# Side-chain replacements in a minibinder against a Flavobacterium DUF4907 protein

Target sequence: MFLFVSCNKAESFKVQSLKTNSGWGYTISKDDKIIIKQTVIPVISDNKSFKTEKEALSVGNLVLQKLKDDLSPTVTKKDLFLLAIKT

Starting binder sequence: ESAIERVVKEFKKAVNKGNFGGDILELIIGDILILVDLSINADGSYQADLTFYKLKNGKIESKDPVDKFEIESKDKDDLVDKFEFVVEKFFQ

The predicted pose of the binder on its target:
Amino acid sequence: MFLFVSCNKAESFKVQSLKTNSGWGYTISKDDKIIIKQTVIPVISDNKSFKTEKEALSVGNLVLQKLKDDLSPTVTKKDLFLLAIKT
Amino acid sequence: ESAIERVVKEFKKAVNKGNFGGDILELIIGDILILVDLSINADGSYQADLTFYKLKNGKIESKDPVDKFEIESKDKDDLVDKFEFVVEKFFQ
Repeated sequence: MFLFVSCNKAESFKVQSLKTNSGWGYTISKDDKIIIKQTVIPVISDNKSFKTEKEALSVGNLVLQKLKDDLSPTVTKKDLFLLAIKT
Repeated sequence: ESAIERVVKEFKKAVNKGNFGGDILELIIGDILILVDLSINADGSYQADLTFYKLKNGKIESKDPVDKFEIESKDKDDLVDKFEFVVEKFFQ
């Protein structure tokens, strides 16, 4: 059986910033439906929001790109360092 | 049945039993522990806070998680679908 390869599976993903009580987070949408909300920095033990909208979007865009590339949307401490995220 | 199918069934069971605001649900796939905190938001929507830890020798390897995700929906079946999506993507 041959499968049709869908072009741009990941084109349905979008990231938006989200204001939180203590800072910033992001949402990831697929086909205009929010599937993930992220109000805290994901790889630290503290429940701490991103300090700025720009930081939240930079991490959210990394997660978006991983999803578009059909990779696990995991964020690492090295990713945070390279994106200059204050933890 | 795959490990992902098994944990999705356990998540669905907890959601359908109304385990919101209760004990943390613990799910294990391979060397990953998924902690699930189910709650109901002020607007009545269902929320699951997911925290993923790496295990070594059956114990959490680090106090820092390897990832966190938050999912929510006004519909329980949709919440289960979002959980399945997140878990499938994490382990692909």

The target is a DUF4907 domain-containing protein from Flavobacterium, possibly a single domain of it, and the binder has 92 residues. Nothing here is assayed: every structure and every effect on binding is a model's prediction.

The site comprises a target strand running from Lys33 to Gln38, the following loop through Asn47, and a second loop from Asp70 to Val75, with target Phe13, Leu67 and Lys77 also taking part. Strand 4 of the binder lies across this surface, its Glu70 pairing backbone to backbone with target Lys37. The binder loop before strand 4 meets target Val43 to Ser45, and binder helix 2 reaches from the target strand to the second loop.

All replacements are in the binder, and target residues are always identified as such. Each mutant is built on and compared with the running best, initially the starting design.

## Strand 4 and its neighbors

The first mutant has isoleucine in place of Val66 and tryptophan in place of Asp78. Per the model, the pair probably lowers affinity greatly. Val66, on strand 4, only grazes target Val43, Thr74 and Val75, while Asp78, on helix 2, forms a salt bridge with target Lys33. Tryptophan cannot supply that charge, but the mutant has no reliable bound structure, and the two effects cannot be separated. The starting design stays.

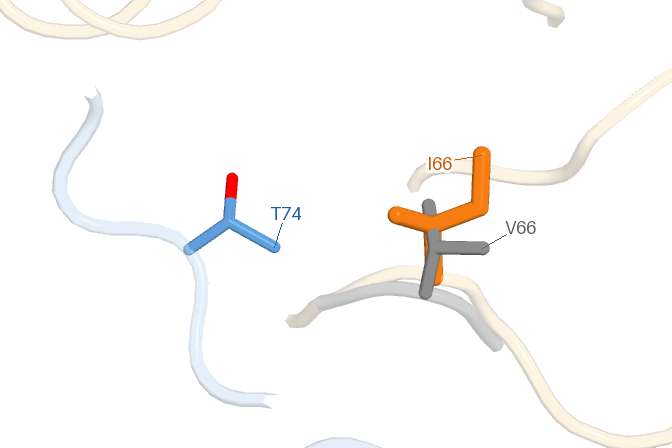
Isoleucine (orange) in place of binder Val66 (gray), beside target Thr74 (blue). Dashes in these pictures mark polar contacts in a single prediction; a bond that most other predictions lack is treated as absent in the text.

Asparagine in place of Lys63, with phenylalanine in place of Glu70, reads as a large predicted loss in affinity. Lys63, in the loop, hydrogen-bonds to target Ser45. Besides its backbone pairing, Glu70 lies against target Lys37, Gln38 and Thr39 and hydrogen-bonds to both the backbone and the side chain of that threonine. A phenyl ring has no polar group to offer there. The model cannot place this mutant with confidence, and either replacement may be responsible.

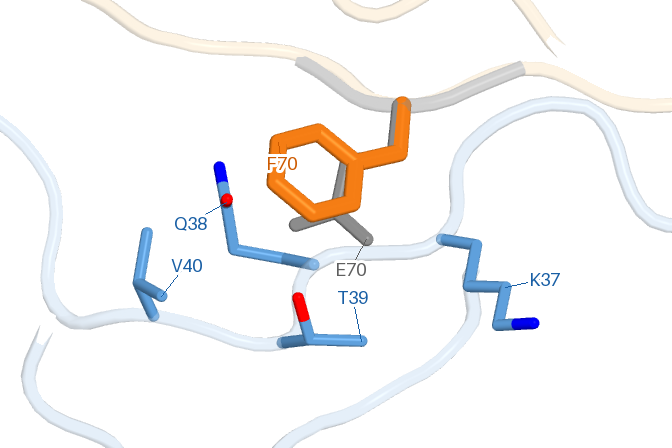
Phenylalanine in place of binder Glu70, with target Lys37, Gln38, Thr39 and Val40.

For leucine in place of Glu70 alone, the predicted change in binding is a large decrease. No dependable complex emerges, so changing this one side chain is enough to unsettle the modelled interface. Leucine is close to glutamate in size, which suggests that the missing element is the carboxylate and its hydrogen bonding to target Thr39.

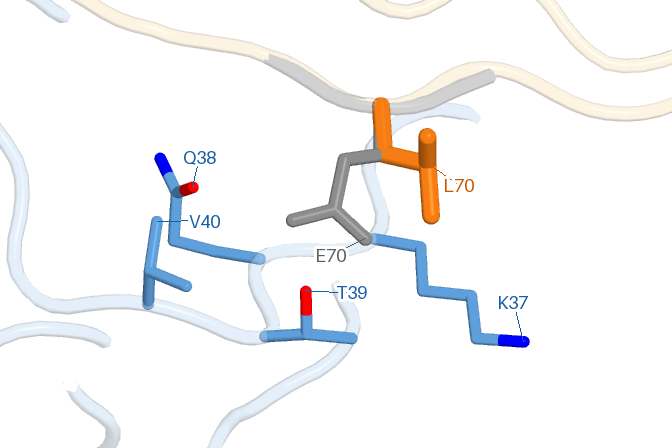
Leucine in place of binder Glu70, beside target Lys37 to Val40.

Threonine in place of Glu70 is evaluated next, and the computed call is strongly unfavorable. The binding mode is again uncertain. Threonine is polar and generally suits strands, but it is short and uncharged, so it plausibly cannot reproduce the bonds that glutamate makes to target Thr39.

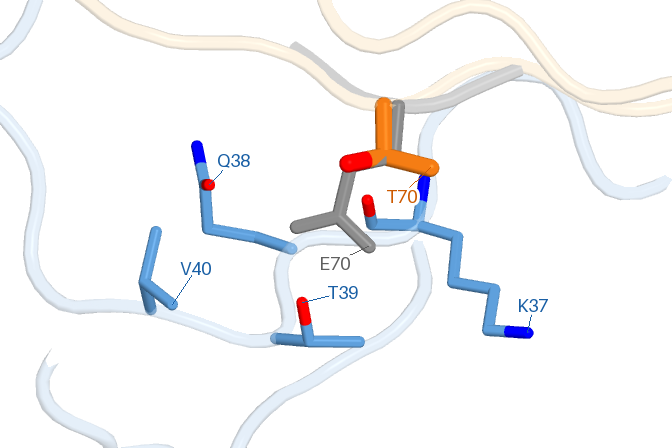
Threonine in place of binder Glu70, beside target Lys37 to Val40.

With valine in place of Lys68 and glutamate in place of Lys82, the mutant is expected to bind far less strongly than the running best. Lys68 reaches from strand 4 past target Pro42 to hydrogen-bond with target Asn47 and the backbone of target Ile44 and Asp46. Lys82, on helix 2, bonds to the backbone of target Ile34 and rests on target Ile35. Neither new side chain can donate such hydrogen bonds, a possible reason why no convincing complex forms, though the share of each is unknown. The starting design remains the running best.

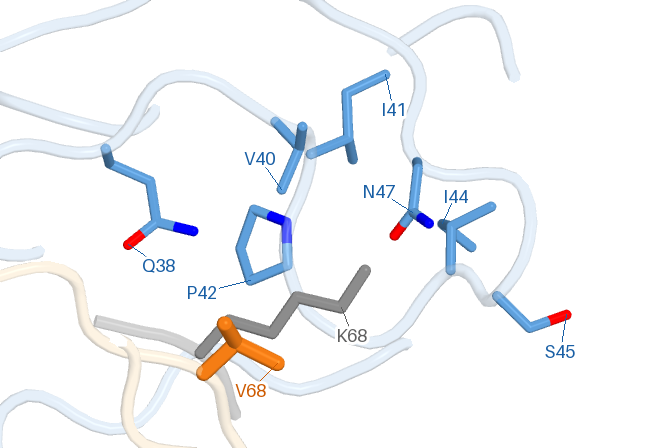
Valine in place of binder Lys68, with target Gln38, Pro42, Ile44 and Asn47 among the residues around it.

## Lysines on helix 2 and strand 4

The mutant with valine in place of Lys82 is modelled to engage the target less strongly than the running best. Valine keeps the contact with target Ile35 but gives up the hydrogen bond to the backbone of target Ile34. Elsewhere, Asp78 settles against target Lys33 and Lys89 leaves target Leu67. Nonpolar contact alone appears insufficient at position 82, and the lysine is retained.

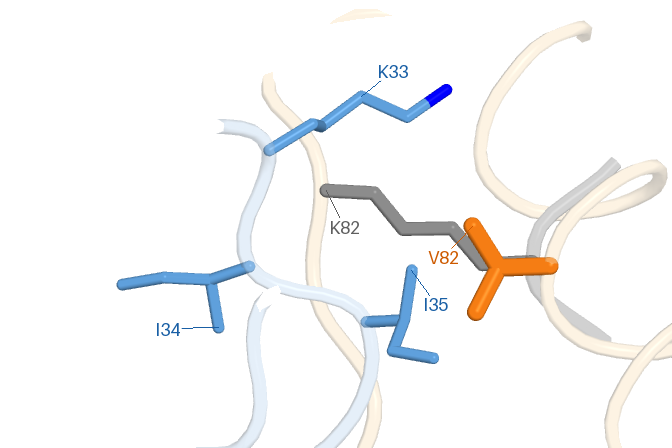
Valine in place of binder Lys82, with target Lys33, Ile34 and Ile35.

According to the model, histidine in place of Lys89 probably lowers affinity. Both side chains extend from helix 2 onto target Leu67 and Pro73, but only lysine forms a salt bridge with target Asp70. Histidine is shorter and mostly neutral, which may account for the decline, although Lys68 also loses its contact with target Pro42. The replacement is not kept.

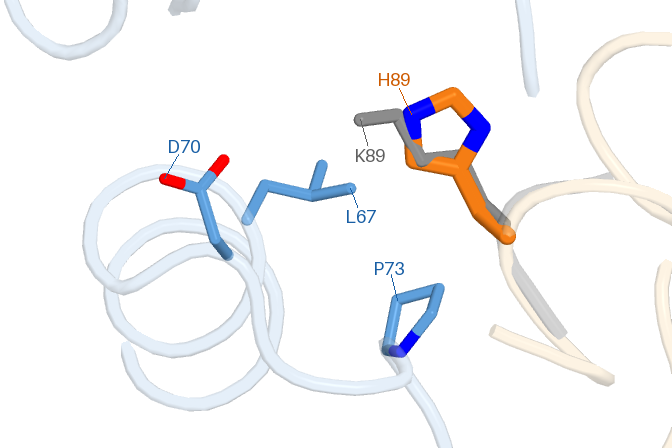
Histidine in place of binder Lys89, with target Leu67, Asp70 and Pro73.

Arginine in place of Lys68 reads as a predicted gain in affinity. It preserves the lysine's contacts, adds packing against target Val40, and hydrogen-bonds to the backbone of target Ser45 as well as that of target Ile44 and Asp46. The broad guanidinium group donates hydrogen bonds in several directions, which likely suits the backbone carbonyls of this loop. This mutant becomes the running best.

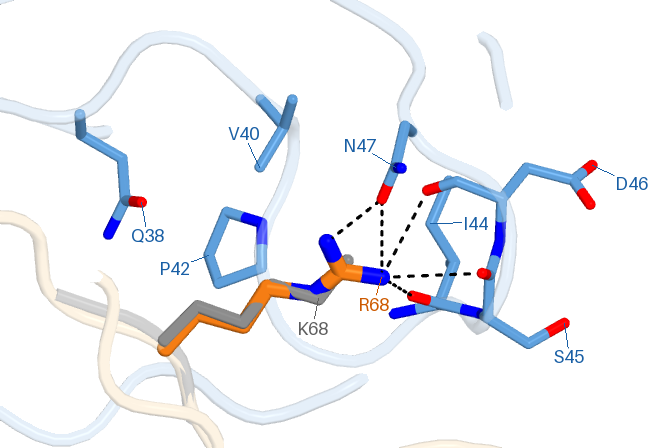
Arginine in place of binder Lys68, with target Gln38, Val40, Pro42 and Ile44 to Asn47.

For threonine in place of Glu70 together with isoleucine in place of Lys89, the computed change in binding is a large decrease. Thr70 keeps the backbone pairing and packing with target Lys37 but loses hold of target Gln38 and Thr39. Ile89 lies against target Leu67 and Pro73, without the salt bridge to target Asp70 or the backbone hydrogen bond to target Ser72.

Other contacts shift too. Hydrogen bonds disappear between Gln47 and target Lys37, Asp67 and target Val75, and Arg68 and target Ser45, while Asp67 gains one to target Thr74 and Lys82 meets target Lys33. The picture fits the idea that threonine is too short at position 70, though isoleucine may add to the loss. Neither is carried forward.

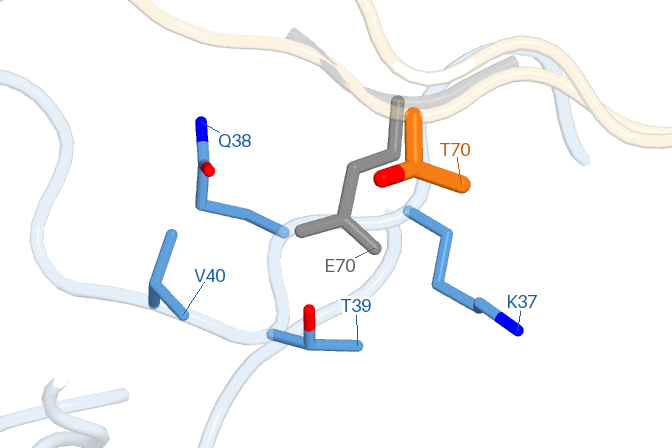
Threonine in place of binder Glu70, with target Lys37, Gln38, Thr39 and Val40.

## Helix 1, the loops and the interface margin

Arginine in place of Lys12 is assessed for its effect on binding, and the model's call is about neutral. This helix 1 position has no lasting contact with the target as either residue, and its charge is unchanged. The exchange that helps at position 68 apparently has nothing to act on here, and the running best keeps Lys12.

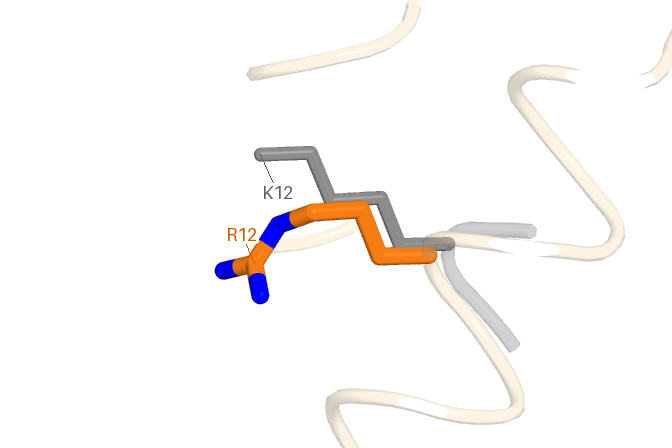
Arginine in place of binder Lys12, with no target residue near enough to be drawn.

With arginine in place of Asp64, the mutant is predicted to bind far less strongly than the running best. From the loop before strand 4, Asp64 touches target Ile44, hydrogen-bonds to the backbone and side chain of target Ser45, and forms a salt bridge with target Lys77. Arginine would bring a bulky positive group next to that lysine, a likely reason why the model finds no settled arrangement. Asp64 stays.

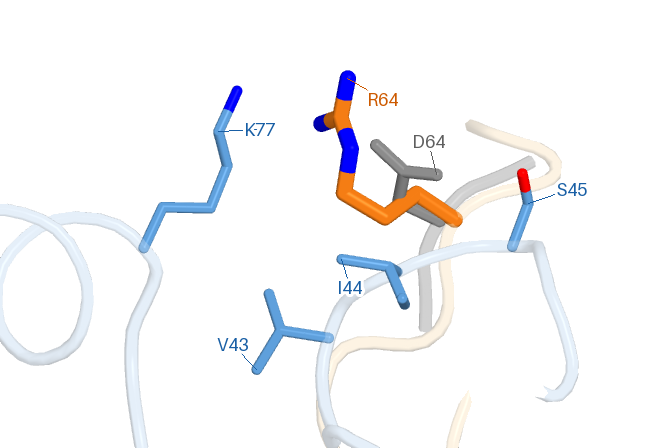
Arginine in place of binder Asp64, with target Val43, Ile44, Ser45 and Lys77.

The mutant with proline in place of Ile24 and valine in place of Ile71 is expected to engage the target more strongly than the running best. Loop position 24 makes no persistent target contact before or after, and position 71, on strand 4, only brushes target Ile35 in both forms. The contacts do not explain the gain, and neither replacement can be credited alone. Both join Arg68 in the new running best.

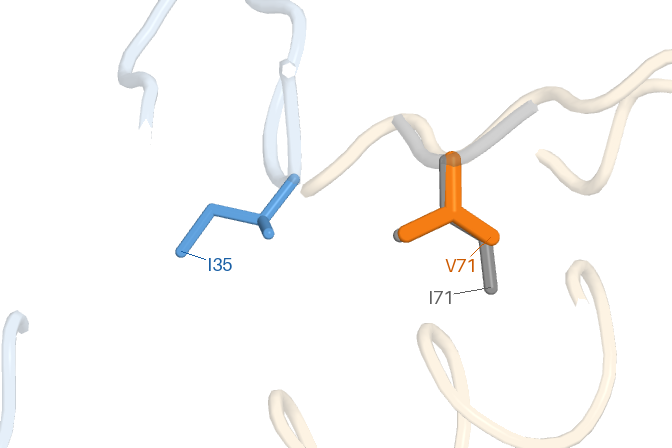
Valine in place of binder Ile71, beside target Ile35.

## Helix 2 and the loop before strand 4

Per the model, tryptophan in place of Lys82 probably lowers affinity sharply, and no trustworthy complex is obtained. Like valine, tryptophan lacks the flexible, amine-tipped chain that reaches the backbone of target Ile34. Its large ring may also crowd the target strand, which could explain why it fares so poorly. Lys82 is kept.

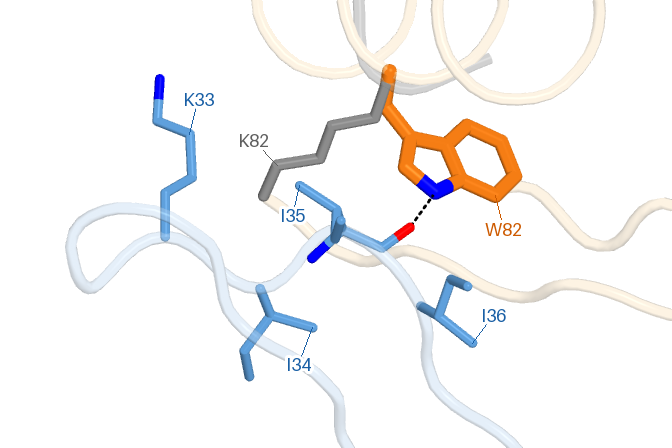
Tryptophan in place of binder Lys82, with target Lys33 to Ile36.

Proline in place of Asp64, combined with histidine in place of Asp78, reads as a large computed loss in affinity. The pair removes the acidic partners of target Lys77 and Lys33, along with the carboxylate beside target Ser45, and proline may also restrict the loop. With the bound arrangement uncertain, the loss cannot be divided between the two replacements, and both are dropped.

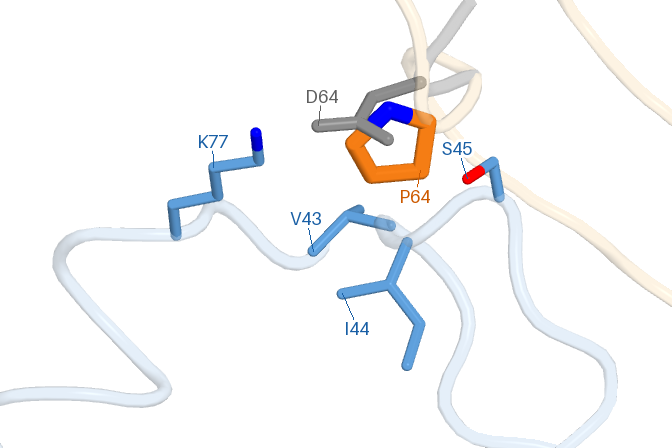
Proline in place of binder Asp64, with the mutant laid onto the earlier design's pose near target Val43 to Ser45 and Lys77.

For proline in place of Asp78 with valine in place of Phe85, the predicted change in binding is a steep decrease. Both positions lie on helix 2, where Asp78 pairs with target Lys33 and Phe85 covers target Phe13 and Ile35. Proline removes the charge and may disturb the helix, while valine offers much less nonpolar surface. Either could explain why the model fails to seat the binder reliably. The running best is unchanged.

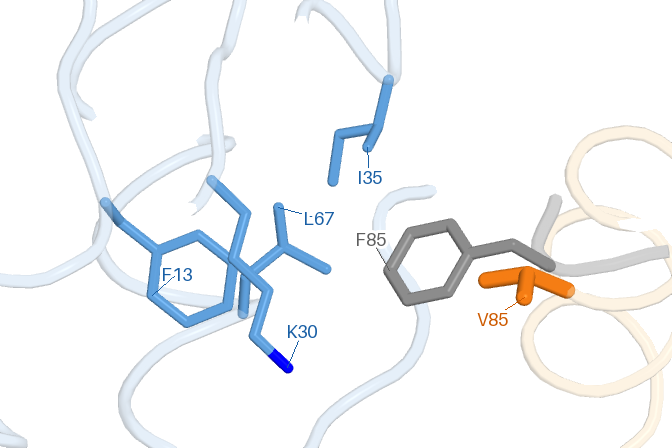
Valine in place of binder Phe85, with target Phe13, Lys30, Ile35 and Leu67.

## The middle of strand 4 and surrounding contacts

Tryptophan in place of Glu70 is evaluated, and the model's call is strongly unfavorable. The mutant has no well-defined position on the target. Tryptophan offers ample surface but cannot accept hydrogen bonds as a carboxylate does. Together with the leucine, threonine and phenylalanine mutants, this suggests that target Thr39 needs an acceptor with the reach of glutamate, which is retained.

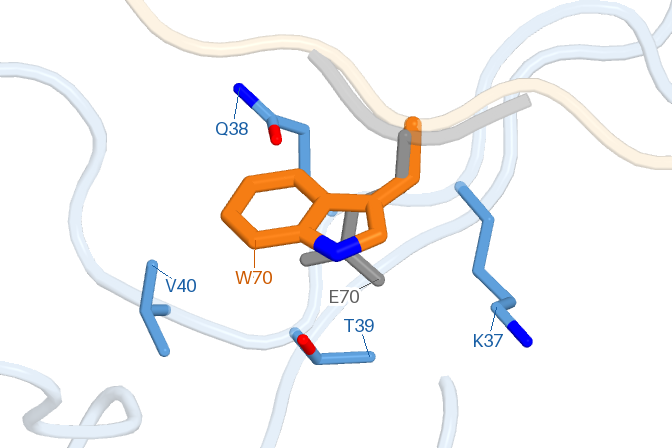
Tryptophan in place of binder Glu70, beside target Lys37 to Val40.

With methionine in place of Asp67, the mutant is predicted to bind far more strongly than the running best. The aspartate hydrogen-bonds to the backbone of target Val75, whereas methionine nestles against target Pro42, Thr74 and Val75, touching both target loops. A flexible nonpolar chain probably suits this patch and avoids the cost of partly burying a charge. The gain comes even though the backbone of Lys89 loses its hydrogen bond to target Ser72. Met67 enters the running best.

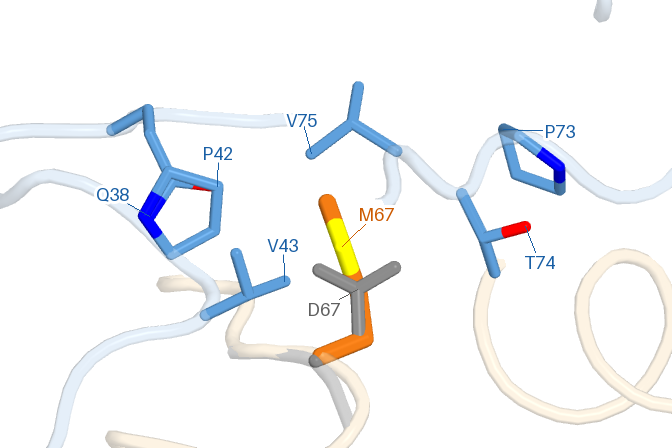
Methionine in place of binder Asp67, with target Gln38, Pro42, Val43 and Pro73 to Val75.

The mutant with tryptophan in place of both Gln47 and Met67 is modelled to engage the target less strongly than the running best. On strand 3, Gln47 hydrogen-bonds to target Lys37, while Trp47 finds no stable partner. Trp67 keeps the methionine's contacts and adds target Pro73, but neighboring Arg68 loses its packing against target Pro42 and its bonds to the backbone of target Ile44 and Ser45. The larger ring may displace the arginine, although its effect is not isolated from that of Trp47. Neither replacement is kept.

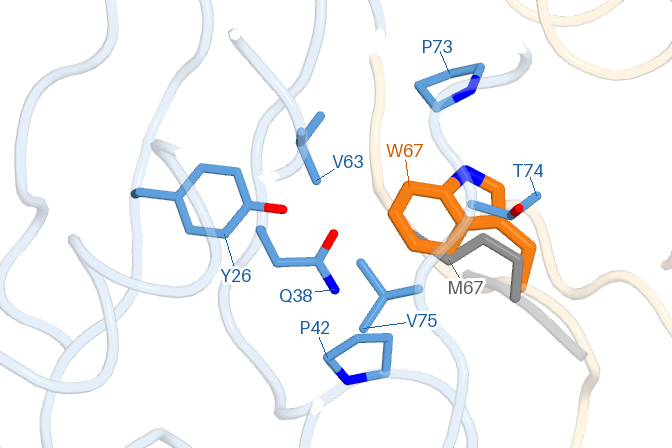
Tryptophan in place of binder Met67, with target Tyr26, Gln38, Pro42, Val63 and Pro73 to Val75.

According to the model, phenylalanine in place of Glu70 with valine in place of Phe85 probably lowers affinity greatly. In the running best, Phe85 lies against target Phe13, Lys30, Ile35 and Leu67. The mutant shrinks that side chain and removes the carboxylate facing target Thr39, and it yields no reliable complex. Other Glu70 replacements do as much harm alone, so the cost of Val85 remains unknown.

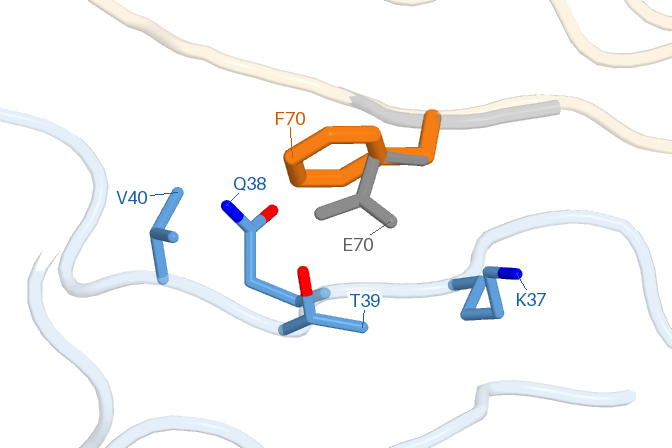
Phenylalanine in place of binder Glu70, with the mutant laid onto the earlier design's pose beside target Lys37 to Val40.

## The whole interface

The best design overall carries proline in place of Ile24, methionine in place of Asp67, arginine in place of Lys68 and valine in place of Ile71. Its interface is modelled with confidence, and it is predicted to bind far better than the starting design.

Final binder sequence: ESAIERVVKEFKKAVNKGNFGGDPLELIIGDILILVDLSINADGSYQADLTFYKLKNGKIESKDPVMRFEVESKDKDDLVDKFEFVVEKFFQ

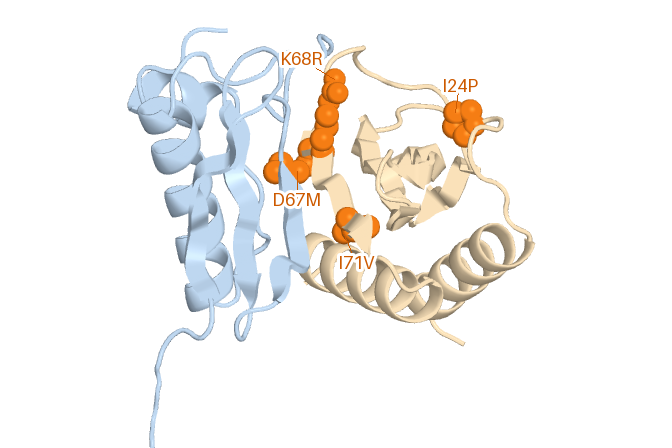
The final complex, with the target in pale blue, the binder in pale orange and the side chains that differ from the start as orange spheres.

The predictions favor a binder strand that pairs with the target backbone at Lys37 and presents three kinds of side chain. Position 67 prefers flexible, nonpolar methionine against target Pro42, Thr74 and Val75. Position 68 prefers a long hydrogen-bond donor, arginine over lysine, for the target loop from Ile44 to Asn47. Position 70 prefers glutamate, bonded to target Thr39, over every alternative tried.

Around this strand, the model favors acidic Asp64 by target Ser45 and Lys77, and Lys82 at the backbone of target Ile34. Lysine is also preferred to histidine at position 89, though its salt bridge to target Asp70 is absent from the final complex. Asp78 opposite target Lys33 and the nonpolar contacts of Pro65, Phe69, Phe85 and Val86 persist, but none is tested alone, and Pro24 and Val71 are supported only as a pair. The predictions argue against nonpolar or short side chains at position 70, a positive charge at position 64 and hydrophobic replacements at position 82. More tentatively, they disfavor bulk at position 67 that disturbs Arg68.